# Mutating a minibinder against a fimbrial-type adhesion domain

The target was a fimbrial-type adhesion domain-containing protein from Enterobacteriaceae.

Target sequence: MPDVRRSDLVRQGAGRYTGVTKEFNINLACGNMPRVTVKFNGDKMPGIASEDVLVNKLSGNDNIGIQLFYKNNAMKIGENIELLSAAADSENLKFNAYYYYKGGAVQSGPIKSQTEFTFTYE

Starting binder: MKIKKLPLDEELSLSDSFSATLLGASSSSIEVSYDEDDNTFHIKAPSRSSATFRLFFDFIIKKSQ

Predicted complex (target, then binder):
């Protein structure tokens, strides 16, 4: 993730921080037009009704986490989500990771979030 | 050369603040590599297959000054 200043994070306020992002892509090569599903599993930030924010695994800032997007949709943690009903021989799936700020005090220091990503061809 | 194969159960640093580990695959014919130039996982897999990765997102919240 790109580094972020404490003041910039707090200035934007609670919610997804849109000032920076980390893009990553999954390029799939598979024949027979498979159905493609993905799941991002991991520890969910408490108190987030949409269930789409990964916690910070380190002490110090439990009100900051990572929210993952595919296009304009946040990825619900632990849910199998169909991205393609019939994939072409080559597909590129673009994802964005954002900081999520729940509100409250923020300390300078390290952050680490973790997810287990699973893709499935059917 | 910017393309790295992702071996099973070995953590690979993909960038200064992003790393991945291939945790499992349903078939040994699944090939996973990472292109550092465009932050892309390249996955070549047969139909009716699956794979799981662990991804880490690391960063530092900088002081306000």
């Amino acid at each position: 993730m790109p580094d972020v200043r404490r003041s910039d994070l707090v200035r934007q306020g609670a919610g997804r921080y849109t000032g920076v992002t980390k893009e990553f892509n999954i390029n799939l090569a598979c024949g027979n037009m498979p159905r493609v599903t993905v799941k991002f599993n991991g520890d969910k930030m408490p108190g987030i009704a949409s269930e789409d924010v990964l916690v910070n695994k380190l002490s110090g800032n439990d009100n900051i986490g990572i929210q993952l997007f595919y296009k304009n949709n946040a990825m619900k943690i632990g849910e199998n989500i169909e991205l393609l009903s019939a994939a072409a021989d080559s597909e590129n799936l673009k994802f964005n990771a954002y900081y999520y700020y729940k509100g409250g005090a923020v300390q300078s220091g390290p952050i680490k979030s973790q997810t287990e990503f699973t893709f499935t061809y059917e | 050369m910017k393309i790295k194969k992702l071996p099973l159960d070995e953590e690979l640093s993909l960038s200064d603040s992003f790393s991945a580990t291939l945790l499992g695959a349903s078939s040994s014919s699944i090939e996973v590599s990472y292109d550092e130039d465009d932050n892309t996982f390249h996955i070549k897999a047969p139909s009716r297959s699956s794979a799981t990765f662990r991804l880490f997102f690391d960063f530092i919240i900088k002081k306000s000054q």

Every structure and binding effect described here was computed, not measured.

## The strand along target residues 113–121

The first mutant carried T52→Y and L55→Q, and its predicted affinity fell below that of the starting design, which remained the incumbent. Binder L55 had nestled against target F24, T115 and F117; glutamine kept the backbone hydrogen bond to T115 but packed only against F117. Tyrosine at 52 traded a hydrogen bond to target T118 for simple contact. A polar amide probably suited the aromatic patch poorly, though either mutation could have been responsible.

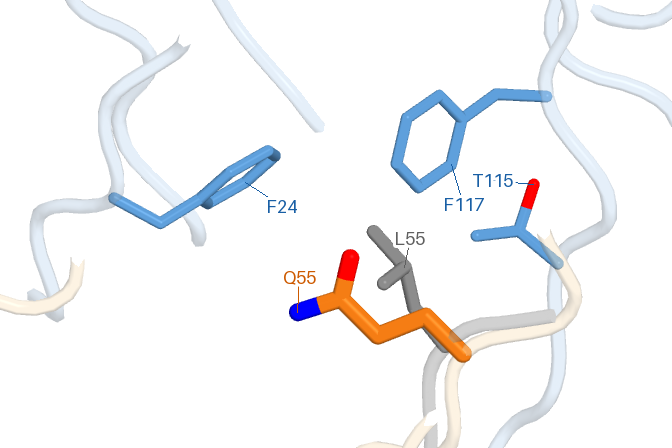
L55→Q beside target F24, T115 and F117, with the old side chain gray, the new one orange and target residues blue. The close-ups each come from a single predicted structure, whose polar contacts are dashed; only those that persist from model to model count as bonds in the text.

Our calculations indicated that L55→S alone disfavored complex formation. Serine still reached target F117 and kept the backbone bond, but lost the packing against F24 and T115. With the strand pairing intact here, the likely cost was leucine's hydrophobic bulk.

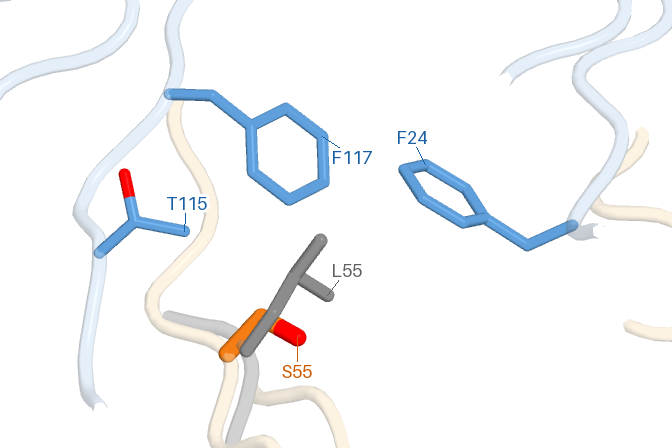
L55→S with target F24, T115 and F117.

The R48→G mutant seemed, in the model, to bind about as strongly as the incumbent and was not kept. Binder position 48 held target Y121 through a backbone hydrogen bond, which glycine also made, so the arginine side chain apparently added little.

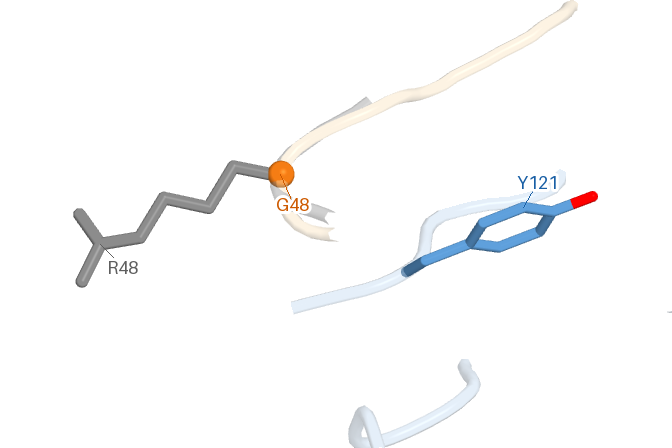
R48→G next to target Y121.

## The two pairing strands and the loops near the target's N-terminus

With F41→Y and S50→R, predicted affinity fell. Binder residue 41 kept its backbone bonds to target N25 and N27 but stopped packing against I26, while residue 50 shifted from target T120 to T118. Neither change could be singled out as the cause.

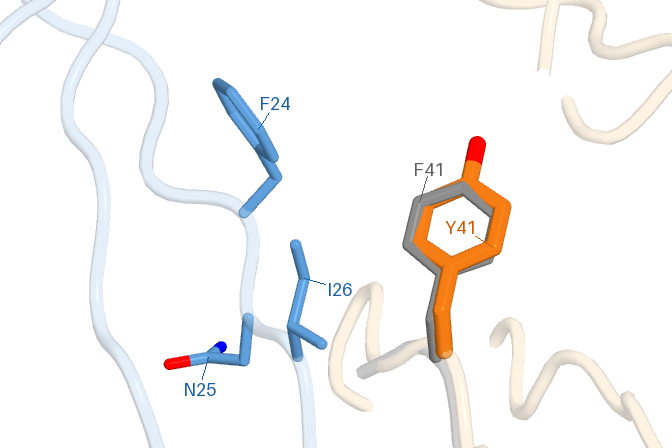
F41→Y with target F24, N25 and I26.

The calculations rated F57→W plus S64→E as neutral toward complex formation, so the incumbent stayed. Tryptophan occupied much the same hydrophobic site, among target M1, F24, L68 and A97, exchanging I66 for T115. Glutamate at 64 gave up hydrogen bonds to target R6 and S7 and merely grazed R5. Either both were tolerated or their effects cancelled.

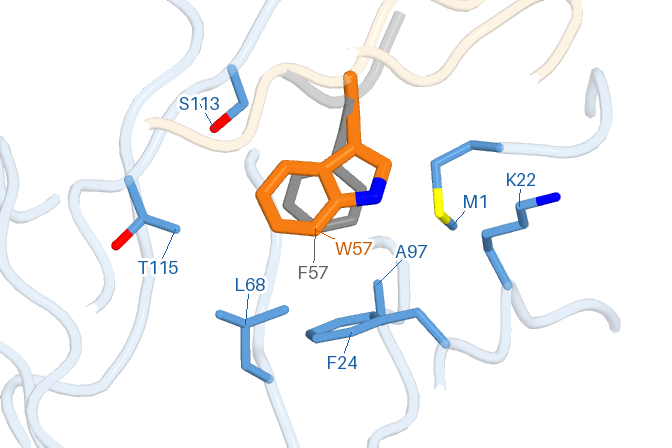
F57→W among target M1, F24, L68, A97 and T115.

The mutant with F53→Y and Q65→M was predicted to bind less strongly than the incumbent. Binder F53 had touched target F117 and F119, whereas tyrosine kept only F117. Residue 65 hardly met target R5 in either form. An added hydroxyl may have been unwelcome among the aromatic rings, but it was not tested alone.

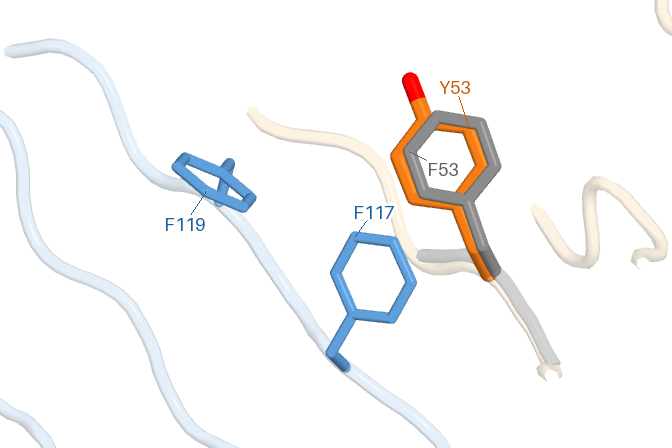
F53→Y beside target F117 and F119.

S17→F and T52→I went in together, and computed affinity dropped. Binder S17 had made two hydrogen bonds to the backbone of target M1; phenylalanine only leaned on that residue. Isoleucine, lacking threonine's hydroxyl, lost the bond to target T118. Either loss of polar contact could plausibly account for the result.

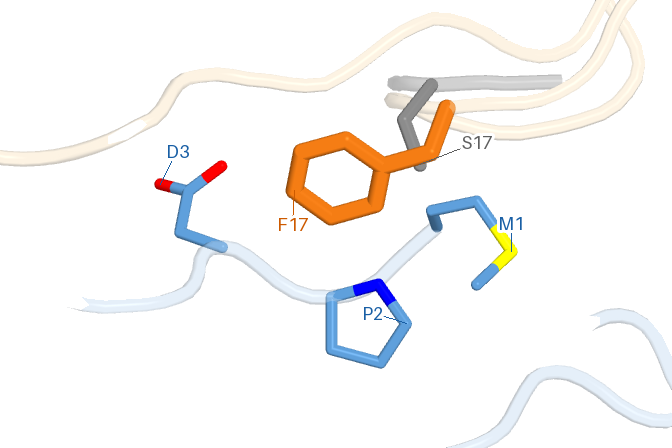
S17→F near target M1, P2 and D3.

Our calculations indicated that L55→A disfavored complex formation. Alanine kept the backbone bond to target T115 but none of leucine's packing against F24, T115 and F117. Together with serine and glutamine, this suggested that the site needed both size and nonpolar character.

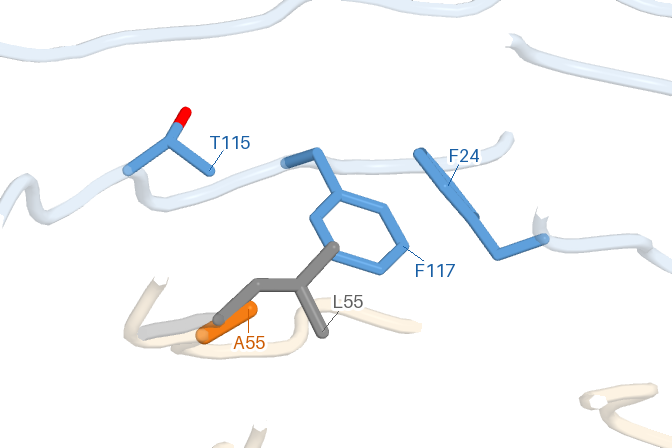
L55→A with target F24, T115 and F117.

## The binder's C-terminal tail and the strand leading into it

The mutant with F59→P and I60→K appeared, by prediction, to bind more strongly, and it became the incumbent. Proline lost phenylalanine's contact with target I66 but retained M1, Y99 and I111. Lysine kept the backbone bond to target D3, settled against that acidic residue and added a backbone bond to V4. Proline may have stiffened the loop in its bound shape, and lysine's charge may have suited D3, but their contributions were not separated.

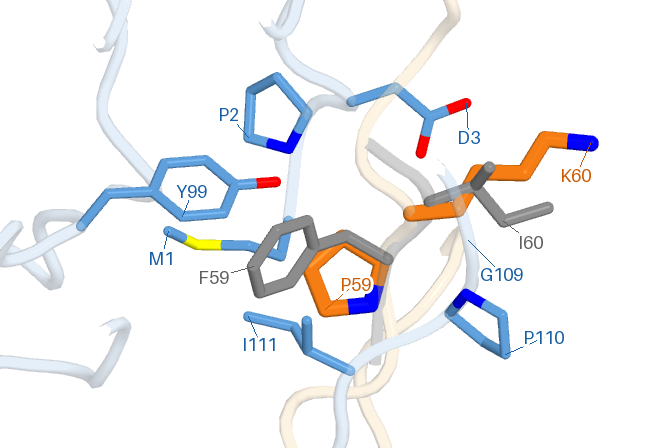
F59→P and I60→K with target M1, D3, Y99 and I111.

Adding T40→F and I61→Q made predicted affinity fall sharply. The model could not place this mutant reliably, so its contacts were unknown. In the incumbent, binder T40 lay against target N25 and N27, while I61 was surrounded by target R6, L9, I64, V106, S108 and I111. Putting an amide into that largely hydrophobic pocket was a likely cause, although the bulky ring at 40 could also have interfered.

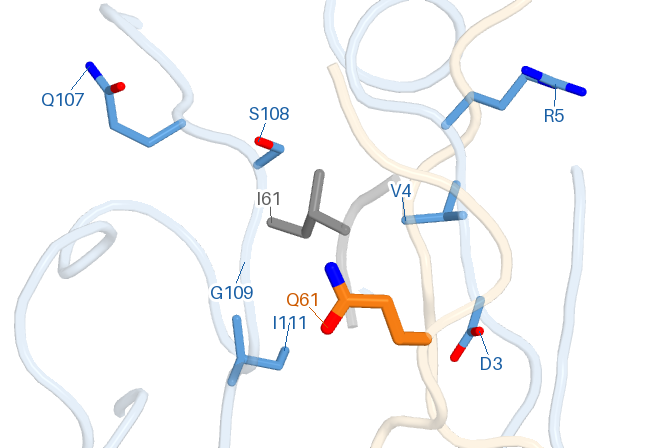
I61→Q laid onto the incumbent's pose, near target V4, S108, G109 and I111.

By our calculations, L55→F was neutral toward complex formation, and leucine stayed. Phenylalanine preserved the contacts with target F24, T115 and F117 and also reached the target's F40. This fitted the idea that a large hydrophobe sufficed here, with no evident reward for extra bulk.

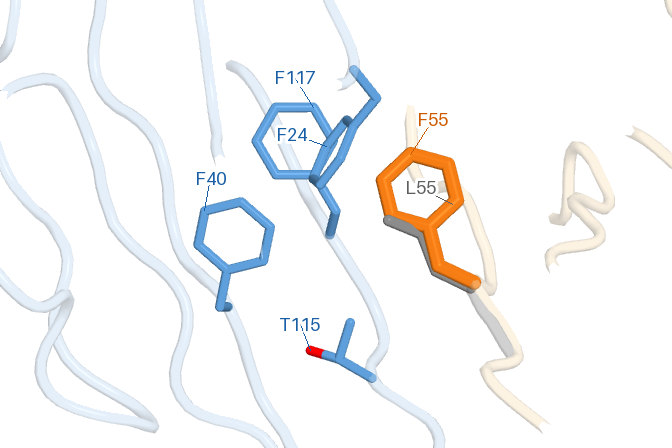
L55→F among target F24, F40, T115 and F117.

The K63→R mutant seemed to match the incumbent in modelled binding and was set aside. Lysine had only brushed target R5 and S108. Arginine rested more fully on S108, but it carried the same charge and the extra contact apparently mattered little.

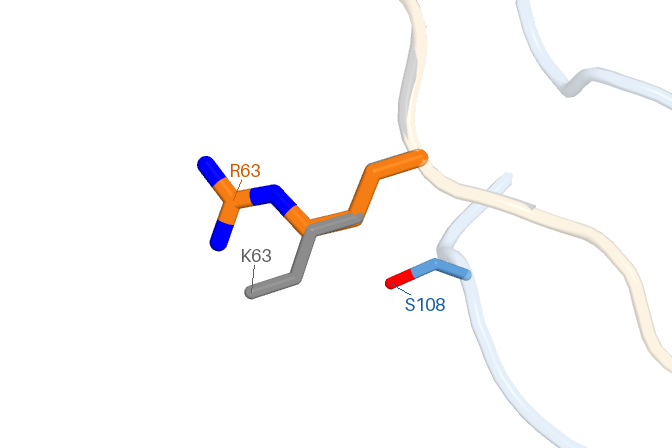
K63→R beside target S108.

## Around target Y121 and the strand from K22 to A29

When R48→G and A51→N were combined, predicted affinity held steady, and the pair was not adopted. Glycine again kept its backbone bond to target Y121. Asparagine retained alanine's backbone bond to target F119 and added both a hydrogen bond and packing with Y121, while binder S50 lost touch with target T120.

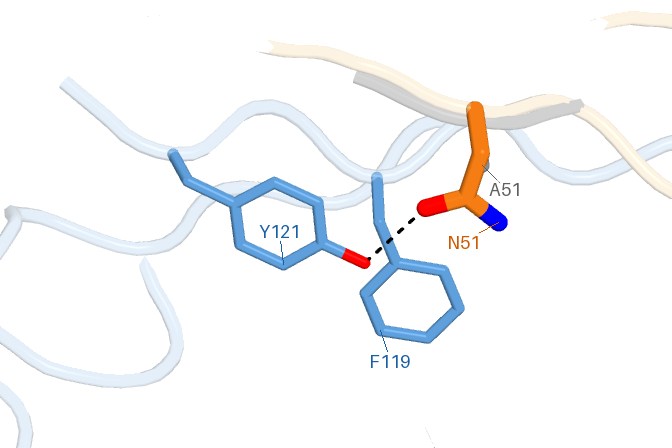
A51→N with target F119 and Y121.

The calculations found F41→M neutral toward complex formation, so phenylalanine remained. Methionine gave up the ring's packing against target F24 and I26 yet kept the backbone bonds to N25 and N27. That packing therefore looked dispensable, which also made the lost I26 contact a weak explanation for the earlier mutant containing F41→Y.

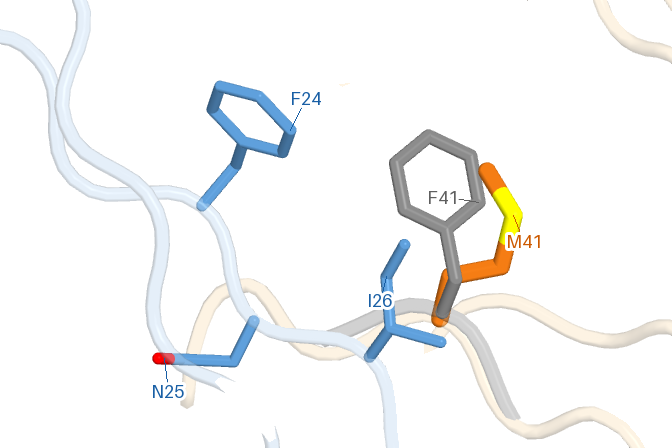
F41→M with target F24, N25 and I26.

The mutant with F18→Y and I43→M was expected from the model to bind less strongly than the incumbent. Tyrosine touched the same target residues as before, K22 and F24. Methionine kept target L28 but left I26 for F119 and Y121. The new hydroxyl or the swap of a branched side chain for a flexible one might have been costly; the contacts did not settle it.

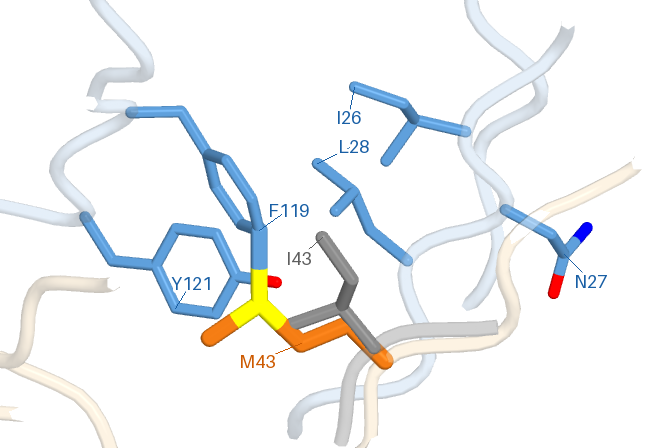
I43→M among target I26, L28, F119 and Y121.

With A51→N alone, predicted affinity rose, and this mutant became the incumbent. Asparagine again hydrogen-bonded to target Y121 and lay against it, neither of which alanine had done, and this probably supplied the gain. Binder F53 also regained contact with target F119. The contacts did not explain why the same mutation brought no benefit alongside R48→G, though glycine's flexibility may have offset it.

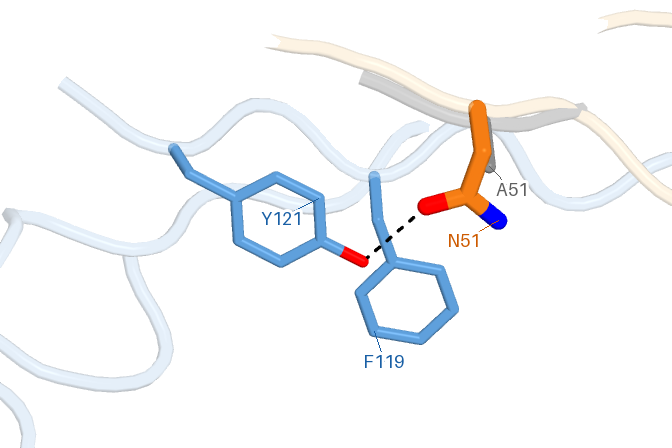
A51→N beside target F119 and Y121.

## Target K22 and the middle of the paired strands

Our calculations indicated that S15→D was neutral toward complex formation, and serine was retained. A hydrogen bond to target K22 became a salt bridge. Charged groups pay heavily to shed water, which may have cancelled the added attraction.

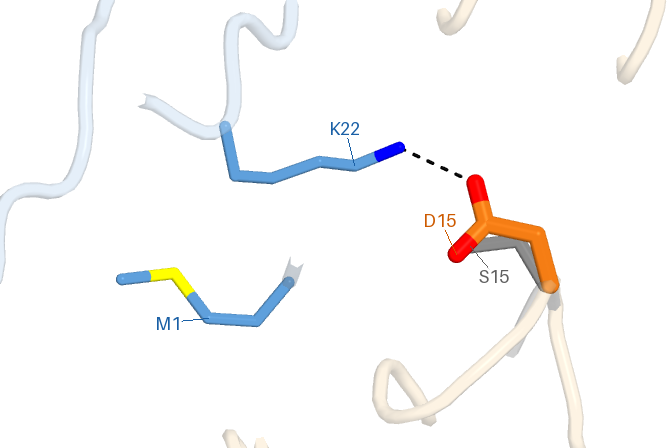
S15→D near target M1 and K22.

The mutant with F53→L and F56→I seemed, as modelled, to bind more strongly than the incumbent and replaced it. Leucine kept target F117 but lost F119, and isoleucine covered target K112 and Q114 as phenylalanine had. Elsewhere, binder L23 gained contact with target E116. These contacts offered no clear explanation, though β-branched isoleucine generally suits a strand. Since tyrosine at 53 had also lost F119, that loss alone did not dictate the outcome.

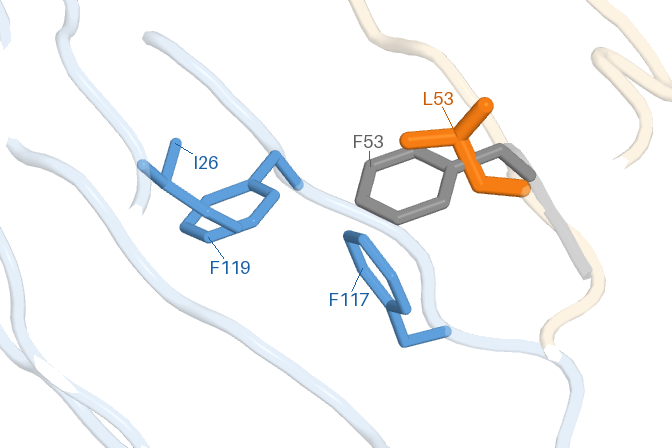
F53→L with target I26, F117 and F119.

## The whole interface

The best design carried A51→N, F53→L, F56→I, F59→P and I60→K, and its predicted binding was far better than the starting binder's.

Final binder: MKIKKLPLDEELSLSDSFSATLLGASSSSIEVSYDEDDNTFHIKAPSRSSNTLRLIFDPKIKKSQ

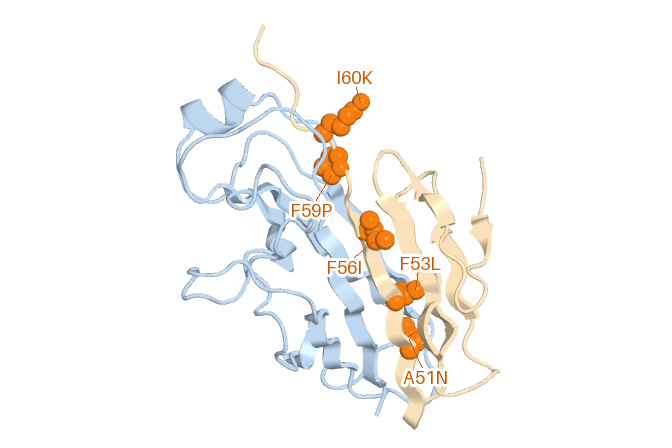
The final complex, with the target pale blue, the binder pale orange and side chains that differ from the start as orange spheres.

The predictions favored a binder that paired backbone to backbone with two target strands: binder residues 39–45 along target N25–A29, and 48–57 along target S113–Y121. The clearest side-chain requirement was a large hydrophobe, leucine or phenylalanine, at binder position 55, facing target F24 and F117. An aromatic at 57 and isoleucine at 61 filled further hydrophobic sites, though neither position was tested alone.

Asparagine was favored at binder position 51, within hydrogen-bonding reach of target Y121. Two binder pairs were favored as well: L53 with I56 in the strand, and P59 with K60 in the tail. The binder tolerated aspartate at 15, methionine at 41 and arginine at 63; glycine at 48 was tolerated too, but appeared to erase the benefit of N51.

The predictions argued against small or polar residues at binder position 55. On the less certain evidence of double mutants, they also discouraged T40→F with I61→Q, tyrosine in place of phenylalanine at 18, 41 or 53, and giving up the hydrogen bonds of binder S17 and T52.